Client: One residue stands out at this site: an aspartate in the binder's third loop, CDR3, that reaches into a polar loop of the target. The binder is a nanobody, and the target is a flavodoxin from Bacillota, one of a family of small electron-transfer proteins that carry a flavin cofactor.
Target sequence: MKRAVIYYSLSGNTEKYAKDLAHEIGADLIKIKMKNPLPNVKWKQFLIGGRQAIFHEKPEIEHLSQNMDQYDEIIIGTPIWAGQAASPINTVLERKEIAEKATAVFTLSGSGNNTKCAARLRKELPNLKTVSSFVDMNNETAKENPEKLRELVKEIQNGEK
Starting binder: QVQLVESGGGSVQAGGSLRLSCAASGYTSDISYMGWFRQAPGKEREGVAALSRIDGSTYYADSVKGRFTVSLDNAKNTVYLQMNSLKPEDTALYYCAAYEFLYDSKDTGDIIDYWGQGTQVTVSA
Numbering runs sequentially along each chain. What does that aspartate do?

Consultant: It is the binder's D107. Its side chain hydrogen-bonds to the target's S9 and T14 and to the backbone from L10 to T14, while its own backbone bonds to the target's W81. Around it, binder residues F101, I111, I54 and Y33 cover a greasy patch that includes the target's F46, L47, I54 and F55. All of this, structures and binding outcomes alike, is predicted from computed models of the two proteins together, not measured.

Client: Take D107 first, then. One variant combines D107N with I111K, where I111 packs against the target's I54 and A82. Which way does binding move?

Consultant: Downward, and by a large margin, in the prediction. The model settles on no reliable arrangement, so there are no new contacts to read. A likely reason is that asparagine loses the aspartate's negative charge while lysine puts a positive one against nonpolar neighbors. The pair can't be separated. The reference stays as it is.

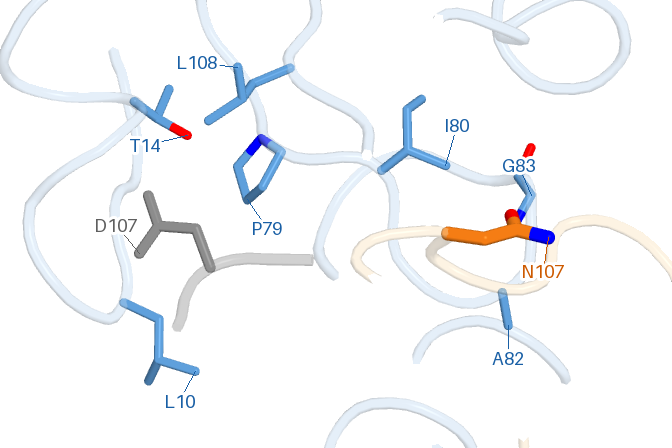
D107N laid onto the earlier design's pose, near the target's L10, T14 and I80, with the old side chain gray, the new one orange and target residues blue. In every panel, a dashed line is a polar contact in that particular model; the text counts only contacts that most of the models share.

Client: The next variant pairs D110E with I111V. D110 only grazes the target's A82 and G83, and I111 sits on I54 and A82. Is binding lost?

Consultant: No, the prediction is a gain, and both replacements carry forward. E110 now rests against the target's N113, and V111 keeps A82 but not I54. D107 gives up its bonds to S9 and the L10 backbone, so not every contact improves. Glutamate's extra length may help it reach N113, though the pair shares the credit.

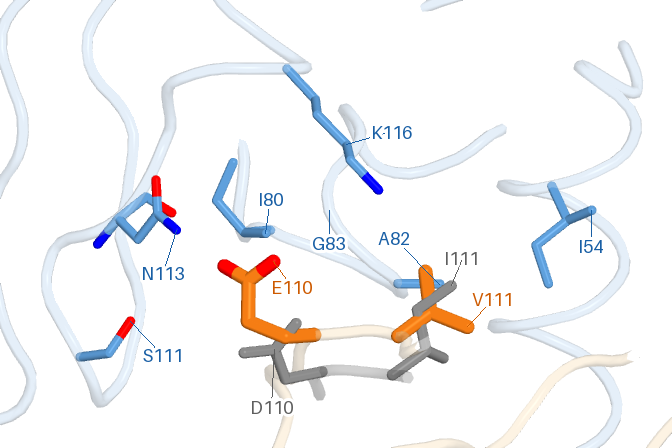
D110E and I111V near the target's I54, A82, G83 and N113.

Client: Now Y33H with T58L. Y33, in CDR1, lies against the target's L47 and R51; T58, in CDR2, hardly meets R51. Does this weaken or strengthen binding?

Consultant: It weakens it, by a wide margin in the model, and the reference is unchanged. Again no dependable arrangement emerges to show new contacts. Histidine is smaller and more polar than tyrosine, which may suit L47 poorly, but T58L could be contributing too.

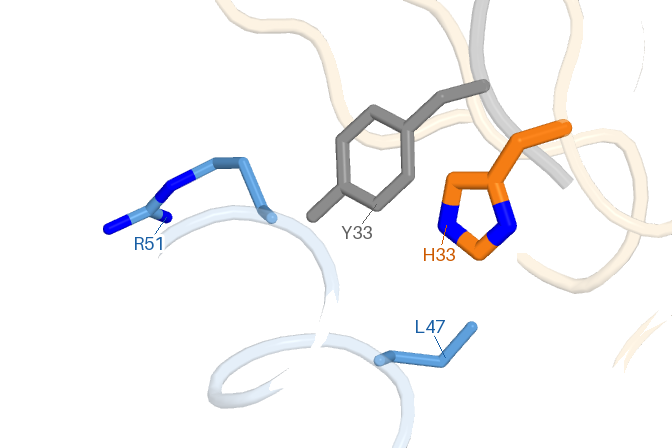
Y33H near the target's L47 and R51.

Client: G109S is a single replacement. G109 has no side chain, and its backbone hydrogen-bonds with the backbone of the target's I80, A82 and G83. Does the variant bind more tightly than the reference?

Consultant: Yes, more tightly, by prediction, so S109 joins the reference. The backbone bonds to I80 and A82 remain, the one to G83 drops out, and the serine side chain adds a bond to the A82 backbone and contact with F46. The likely benefit is a small polar group where glycine offers none.

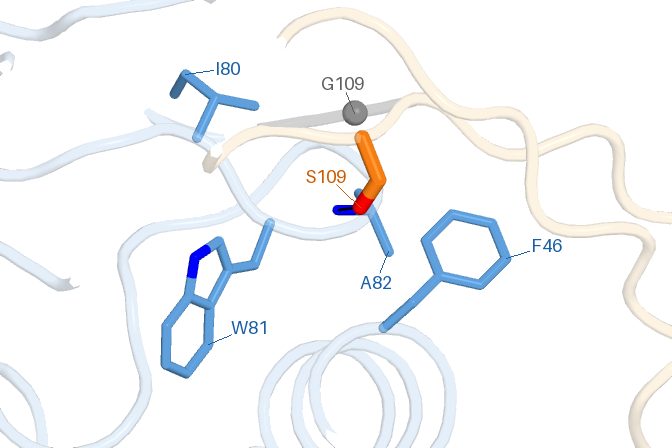
G109S near the target's F46, I80, W81 and A82.

Client: The next variant has A50V and D113E. A50 touches the target's F55, and D113 forms a salt bridge with K116. Does this strengthen binding?

Consultant: No, binding is predicted to get much weaker, and neither replacement is kept. V50 still meets F55 and E113 still pairs with K116. Nearby, though, F37 shifts from F55 to the target's I54, and F101 loses L47. Valine's added bulk may disturb a tight spot, but the direct contacts don't account for so large a drop.

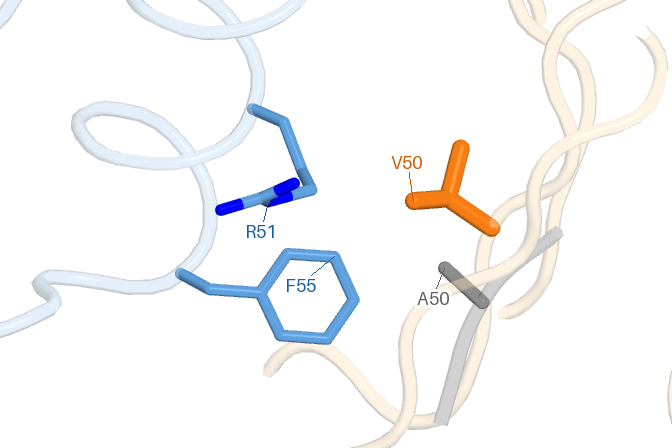
A50V near the target's R51 and F55.

Client: Next, Y33F with I54F. Y33 packs on the target's L47 and R51; the binder's I54 packs on W43 and L47. What direction does binding take?

Consultant: Downward again, and steeply, according to the prediction; the reference holds. Yet F33 keeps both partners and adds the target's I54 and F55, and F54 keeps W43 and L47. The contacts don't explain the loss. All they show is that more nonpolar contact is no guarantee of better predicted binding.

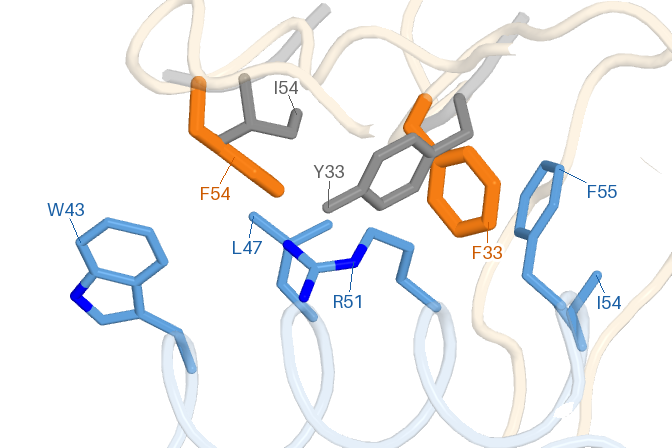
Y33F and I54F near the target's W43, L47, R51 and F55.

Client: A triple variant follows: I54R, Y99F and D104T. The binder's I54 covers the target's W43 and L47, Y99 sits on I54, and D104 bonds to the backbone of G110 and S111. Is binding lost?

Consultant: No, it is predicted to be gained, and all three replacements enter the reference. R54 keeps L47, F99 keeps the target's I54, and T104 keeps its bond to the G110 backbone but not the one to S111. F101 also picks up R51. Threonine may do the polar job without aspartate's charge, but nothing here isolates any one of the three.

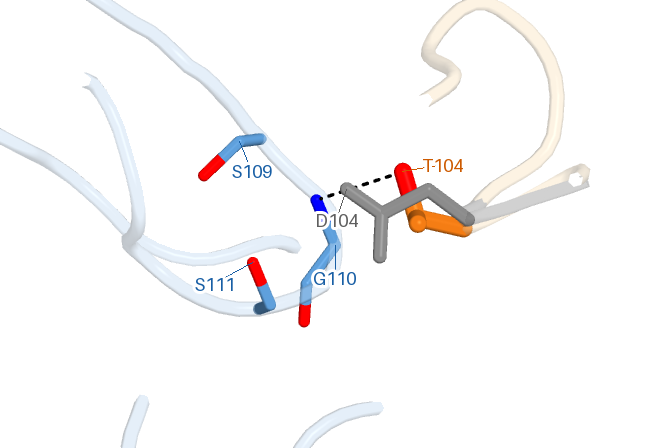
D104T near the target's S109, G110 and S111.

Client: Another triple: Y103M, T104S and E110W. Y103 leans on the target's F46, T104 bonds to the G110 backbone and packs there, and E110 bonds to S111. Does it weaken or strengthen binding?

Consultant: It weakens it, in the model's estimate, so the reference stands. M103 still meets F46, and S104 keeps the bond but not the packing. W110 lies against G83 and N113 without the bond to S111, and K106 loses a backbone bond to the target's K42. Trading a charged side chain for a bulky aromatic one may hurt, but the three changes are entangled.

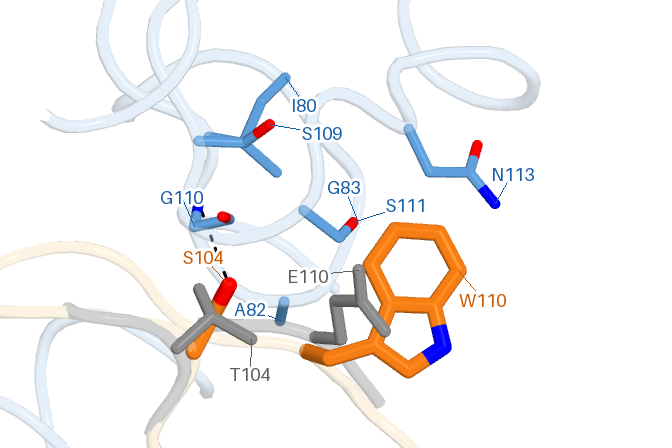
E110W and T104S near the target's G83, G110, S111 and N113.

Client: Y59L stands alone. Y59, in CDR2, packs on the target's R51, F55 and E57. Does the variant bind more tightly than the reference?

Consultant: No, less tightly, as predicted, and Y59 stays. L59 touches the same three residues, so the contact list doesn't show the difference. Leucine does lack tyrosine's aromatic ring and hydroxyl, and that loss is the plausible cause.

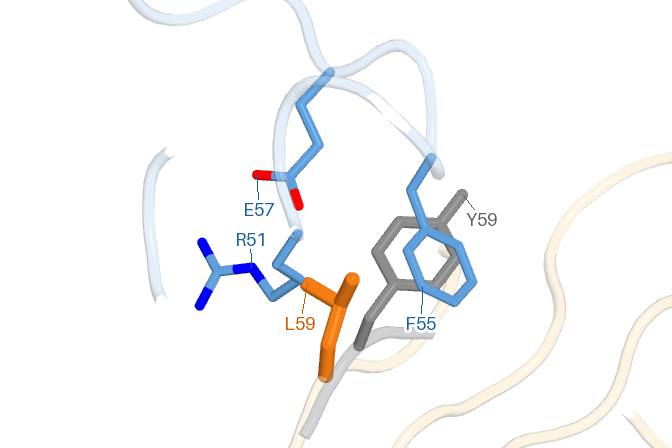
Y59L near the target's R51, F55 and E57.

Client: What about T108G? T108 packs on the target's P79 and S109, and its side chain bonds to the G110 backbone. Does the replacement strengthen binding?

Consultant: No, the prediction is weaker binding, and T108 is retained. G108 merely brushes F46, I80 and W81, and F101 loses its contacts with F46 and R51. Glycine has no side chain to replace threonine's hydrogen bond, which probably matters.

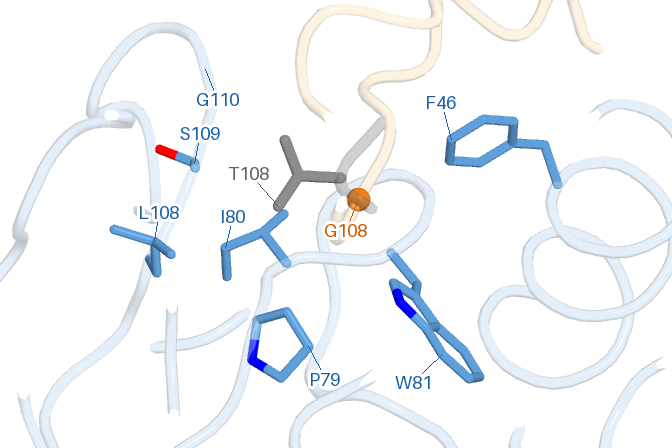
T108G near the target's P79, W81, S109 and G110.

Client: And T108L, starting from those same threonine contacts? Which way does binding go?

Consultant: Downward, and much further by prediction than with glycine, so T108 remains. L108 turns to F46, G49 and W81 and gains a backbone bond with A82, but F101 loses R51 and A82. Leucine's side chain cannot hydrogen-bond, so it too gives up the link to G110, and its bulk may add to the trouble.

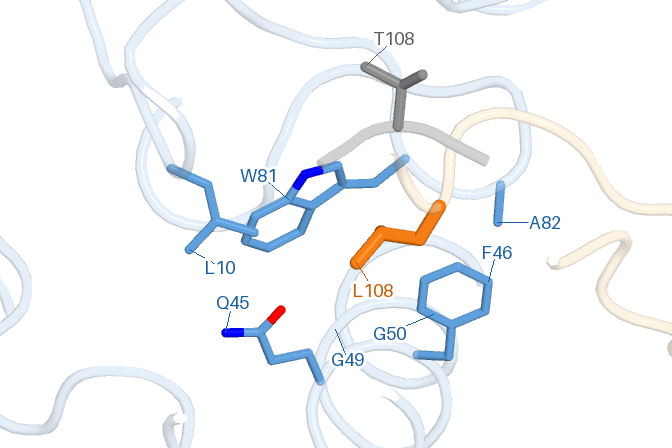
T108L near the target's F46, G49, W81 and A82.

Client: F101Y adds only a hydroxyl. F101 packs on the target's F46, L47, G50, R51, I54 and A82. Is binding lost?

Consultant: Yes, a decline is predicted, and F101 stays. Y101 keeps F46, L47, G50 and I54 and gains side-chain bonds to the backbone of L47 and R51, but its packing on R51 and A82 goes. Placing a polar hydroxyl in a largely nonpolar pocket may cost more than the new bonds return.

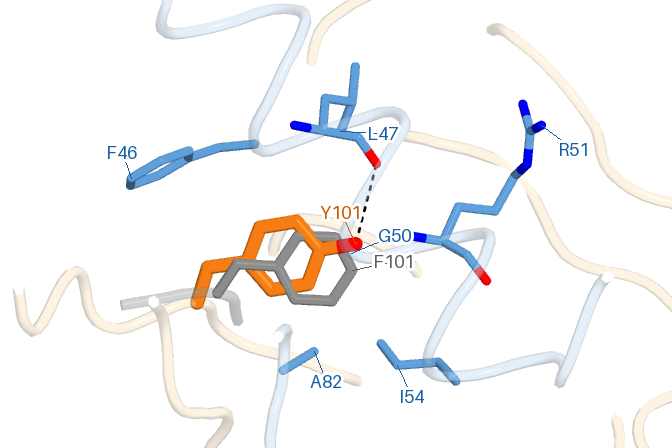
F101Y near the target's F46, L47, R51 and A82.

Client: Then A50Y, where A50 touches only the target's F55. Does it weaken or strengthen binding?

Consultant: It weakens it, and the predicted drop is large; A50 is kept. Y50 does gain R51 and a hydrogen bond to E57, but the neighboring Y59 loses F55 and E57. The likely problem is size: the large ring appears to take over space that Y59 was using.

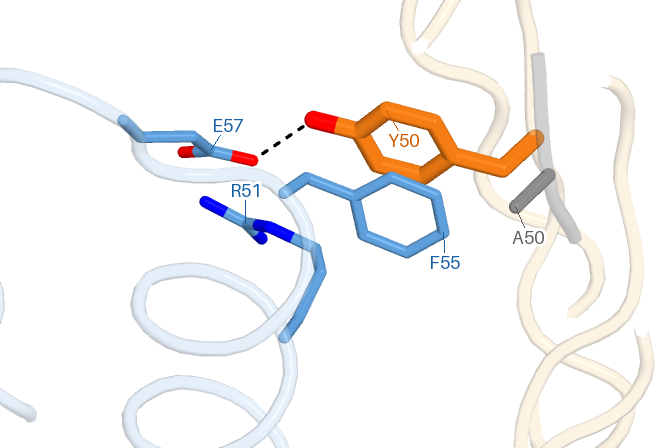
A50Y near the target's R51, F55 and E57.

Client: F101Q comes with T104V. F101 has the same six partners as before, and T104 packs on G110 and bonds to its backbone. Does this variant bind more tightly than the reference?

Consultant: No, less tightly, the model predicts, so neither replacement is adopted. Q101 holds only F46, by packing and a bond to its backbone, and V104 packs on G110 without the hydrogen bond. A polar side chain probably fills this greasy patch poorly, though T104V may share the blame.

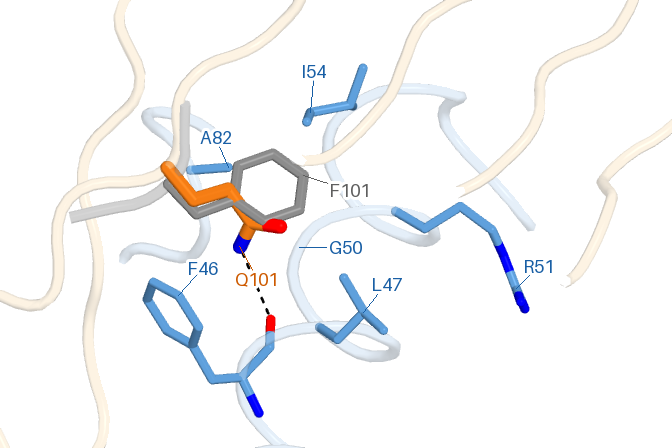
F101Q near the target's F46, L47, R51 and I54.

Client: Now Y103A with S109H. Y103 meets the target's F46; S109 meets F46 too, and bonds to I80, A82 and G83. Does this strengthen binding?

Consultant: No, binding is expected to weaken, and the reference is unchanged. A103 still touches F46. H109 adds W81 and A82 contact but loses the backbone bond to G83, while R54 and F101 both lose L47. Either the small alanine or the bulky histidine could be responsible; the pair doesn't say which.

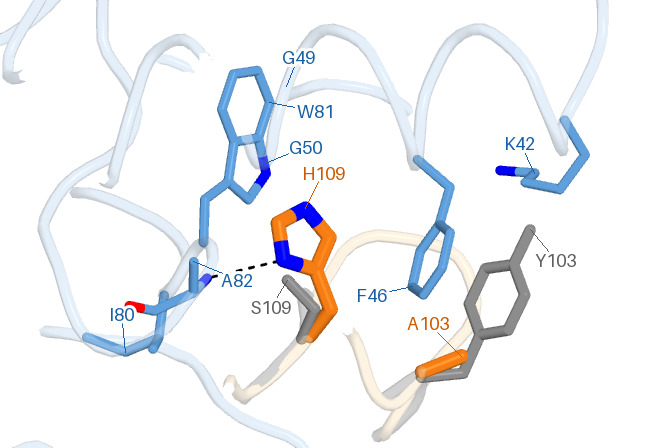
S109H and Y103A near the target's F46, I80, W81 and A82.

Client: Y59F comes with S109P. Y59 packs on the target's R51, F55 and E57, and S109 has the bonds just described. What direction does binding take?

Consultant: Downward, by a large predicted margin, and the reference holds. F59 keeps all three partners. P109 keeps F46 but only the A82 backbone bond. Proline has no backbone N–H to offer and no hydroxyl, so it is the likelier culprit, though Y59F isn't cleared.

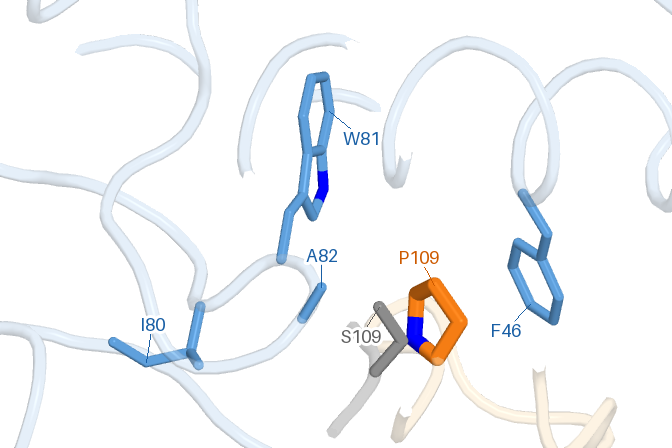
S109P near the target's F46, I80, W81 and A82.

Client: F101L with L102I, then. F101 has its six partners, and L102 just skims the target's F46. Is binding lost?

Consultant: No, it's a predicted gain, and both replacements carry forward. L101 packs on F46, L47, G50 and A82, giving up R51 and I54, while I102 still just skims F46. Y33 gains a side-chain bond to the L47 backbone, and T104 loses its bond to G110. Leucine may suit the patch by staying nonpolar with less bulk, but the contacts alone don't settle it.

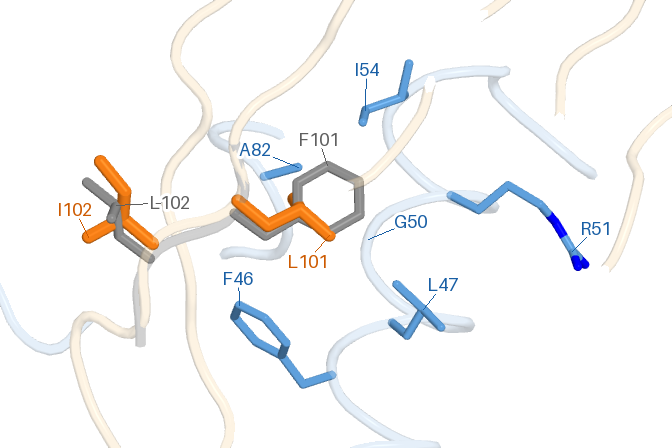
F101L and L102I near the target's F46, L47, G50 and A82.

Client: Where does that leave the design?

Consultant: That variant is the overall best, predicted to bind far better than the start. It carries I54R, Y99F, F101L, L102I, D104T, G109S, D110E and I111V.
Final binder: QVQLVESGGGSVQAGGSLRLSCAASGYTSDISYMGWFRQAPGKEREGVAALSRRDGSTYYADSVKGRFTVSLDNAKNTVYLQMNSLKPEDTALYYCAAFELIYTSKDTSEVIDYWGQGTQVTVSA

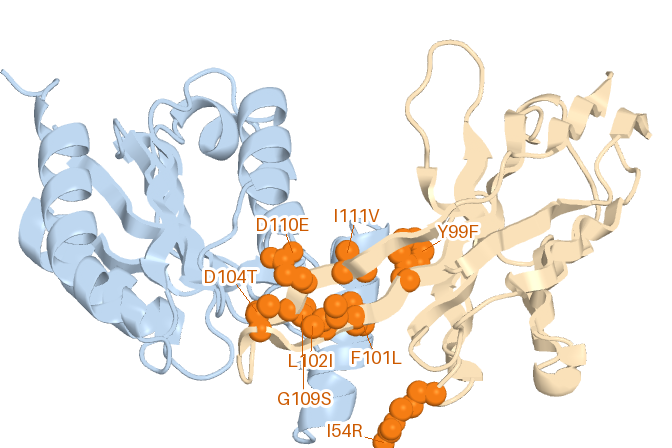
The whole final complex, target pale blue and binder pale orange, with the side chains that differ from the start as orange spheres.

Client: So what does this target want from a binder?

Consultant: The predictions favor a nonpolar, aliphatic side chain at 101 against the target's F46 and L47; tyrosine does worse there, and so does glutamine, though alongside T104V. At 108 they favor threonine, small and able to hydrogen-bond, over glycine or leucine. At 109, serine beats glycine, and proline is best avoided.

Alanine suits 50, where bulkier side chains do badly, and tyrosine suits 59, where leucine falls short. Keeping Y33 and D107 looks prudent, but their replacements were only tried in company. The same doubt covers the gains from arginine at 54, threonine at 104, glutamate at 110 and valine at 111. Above all, a longer contact list is no promise of stronger predicted binding.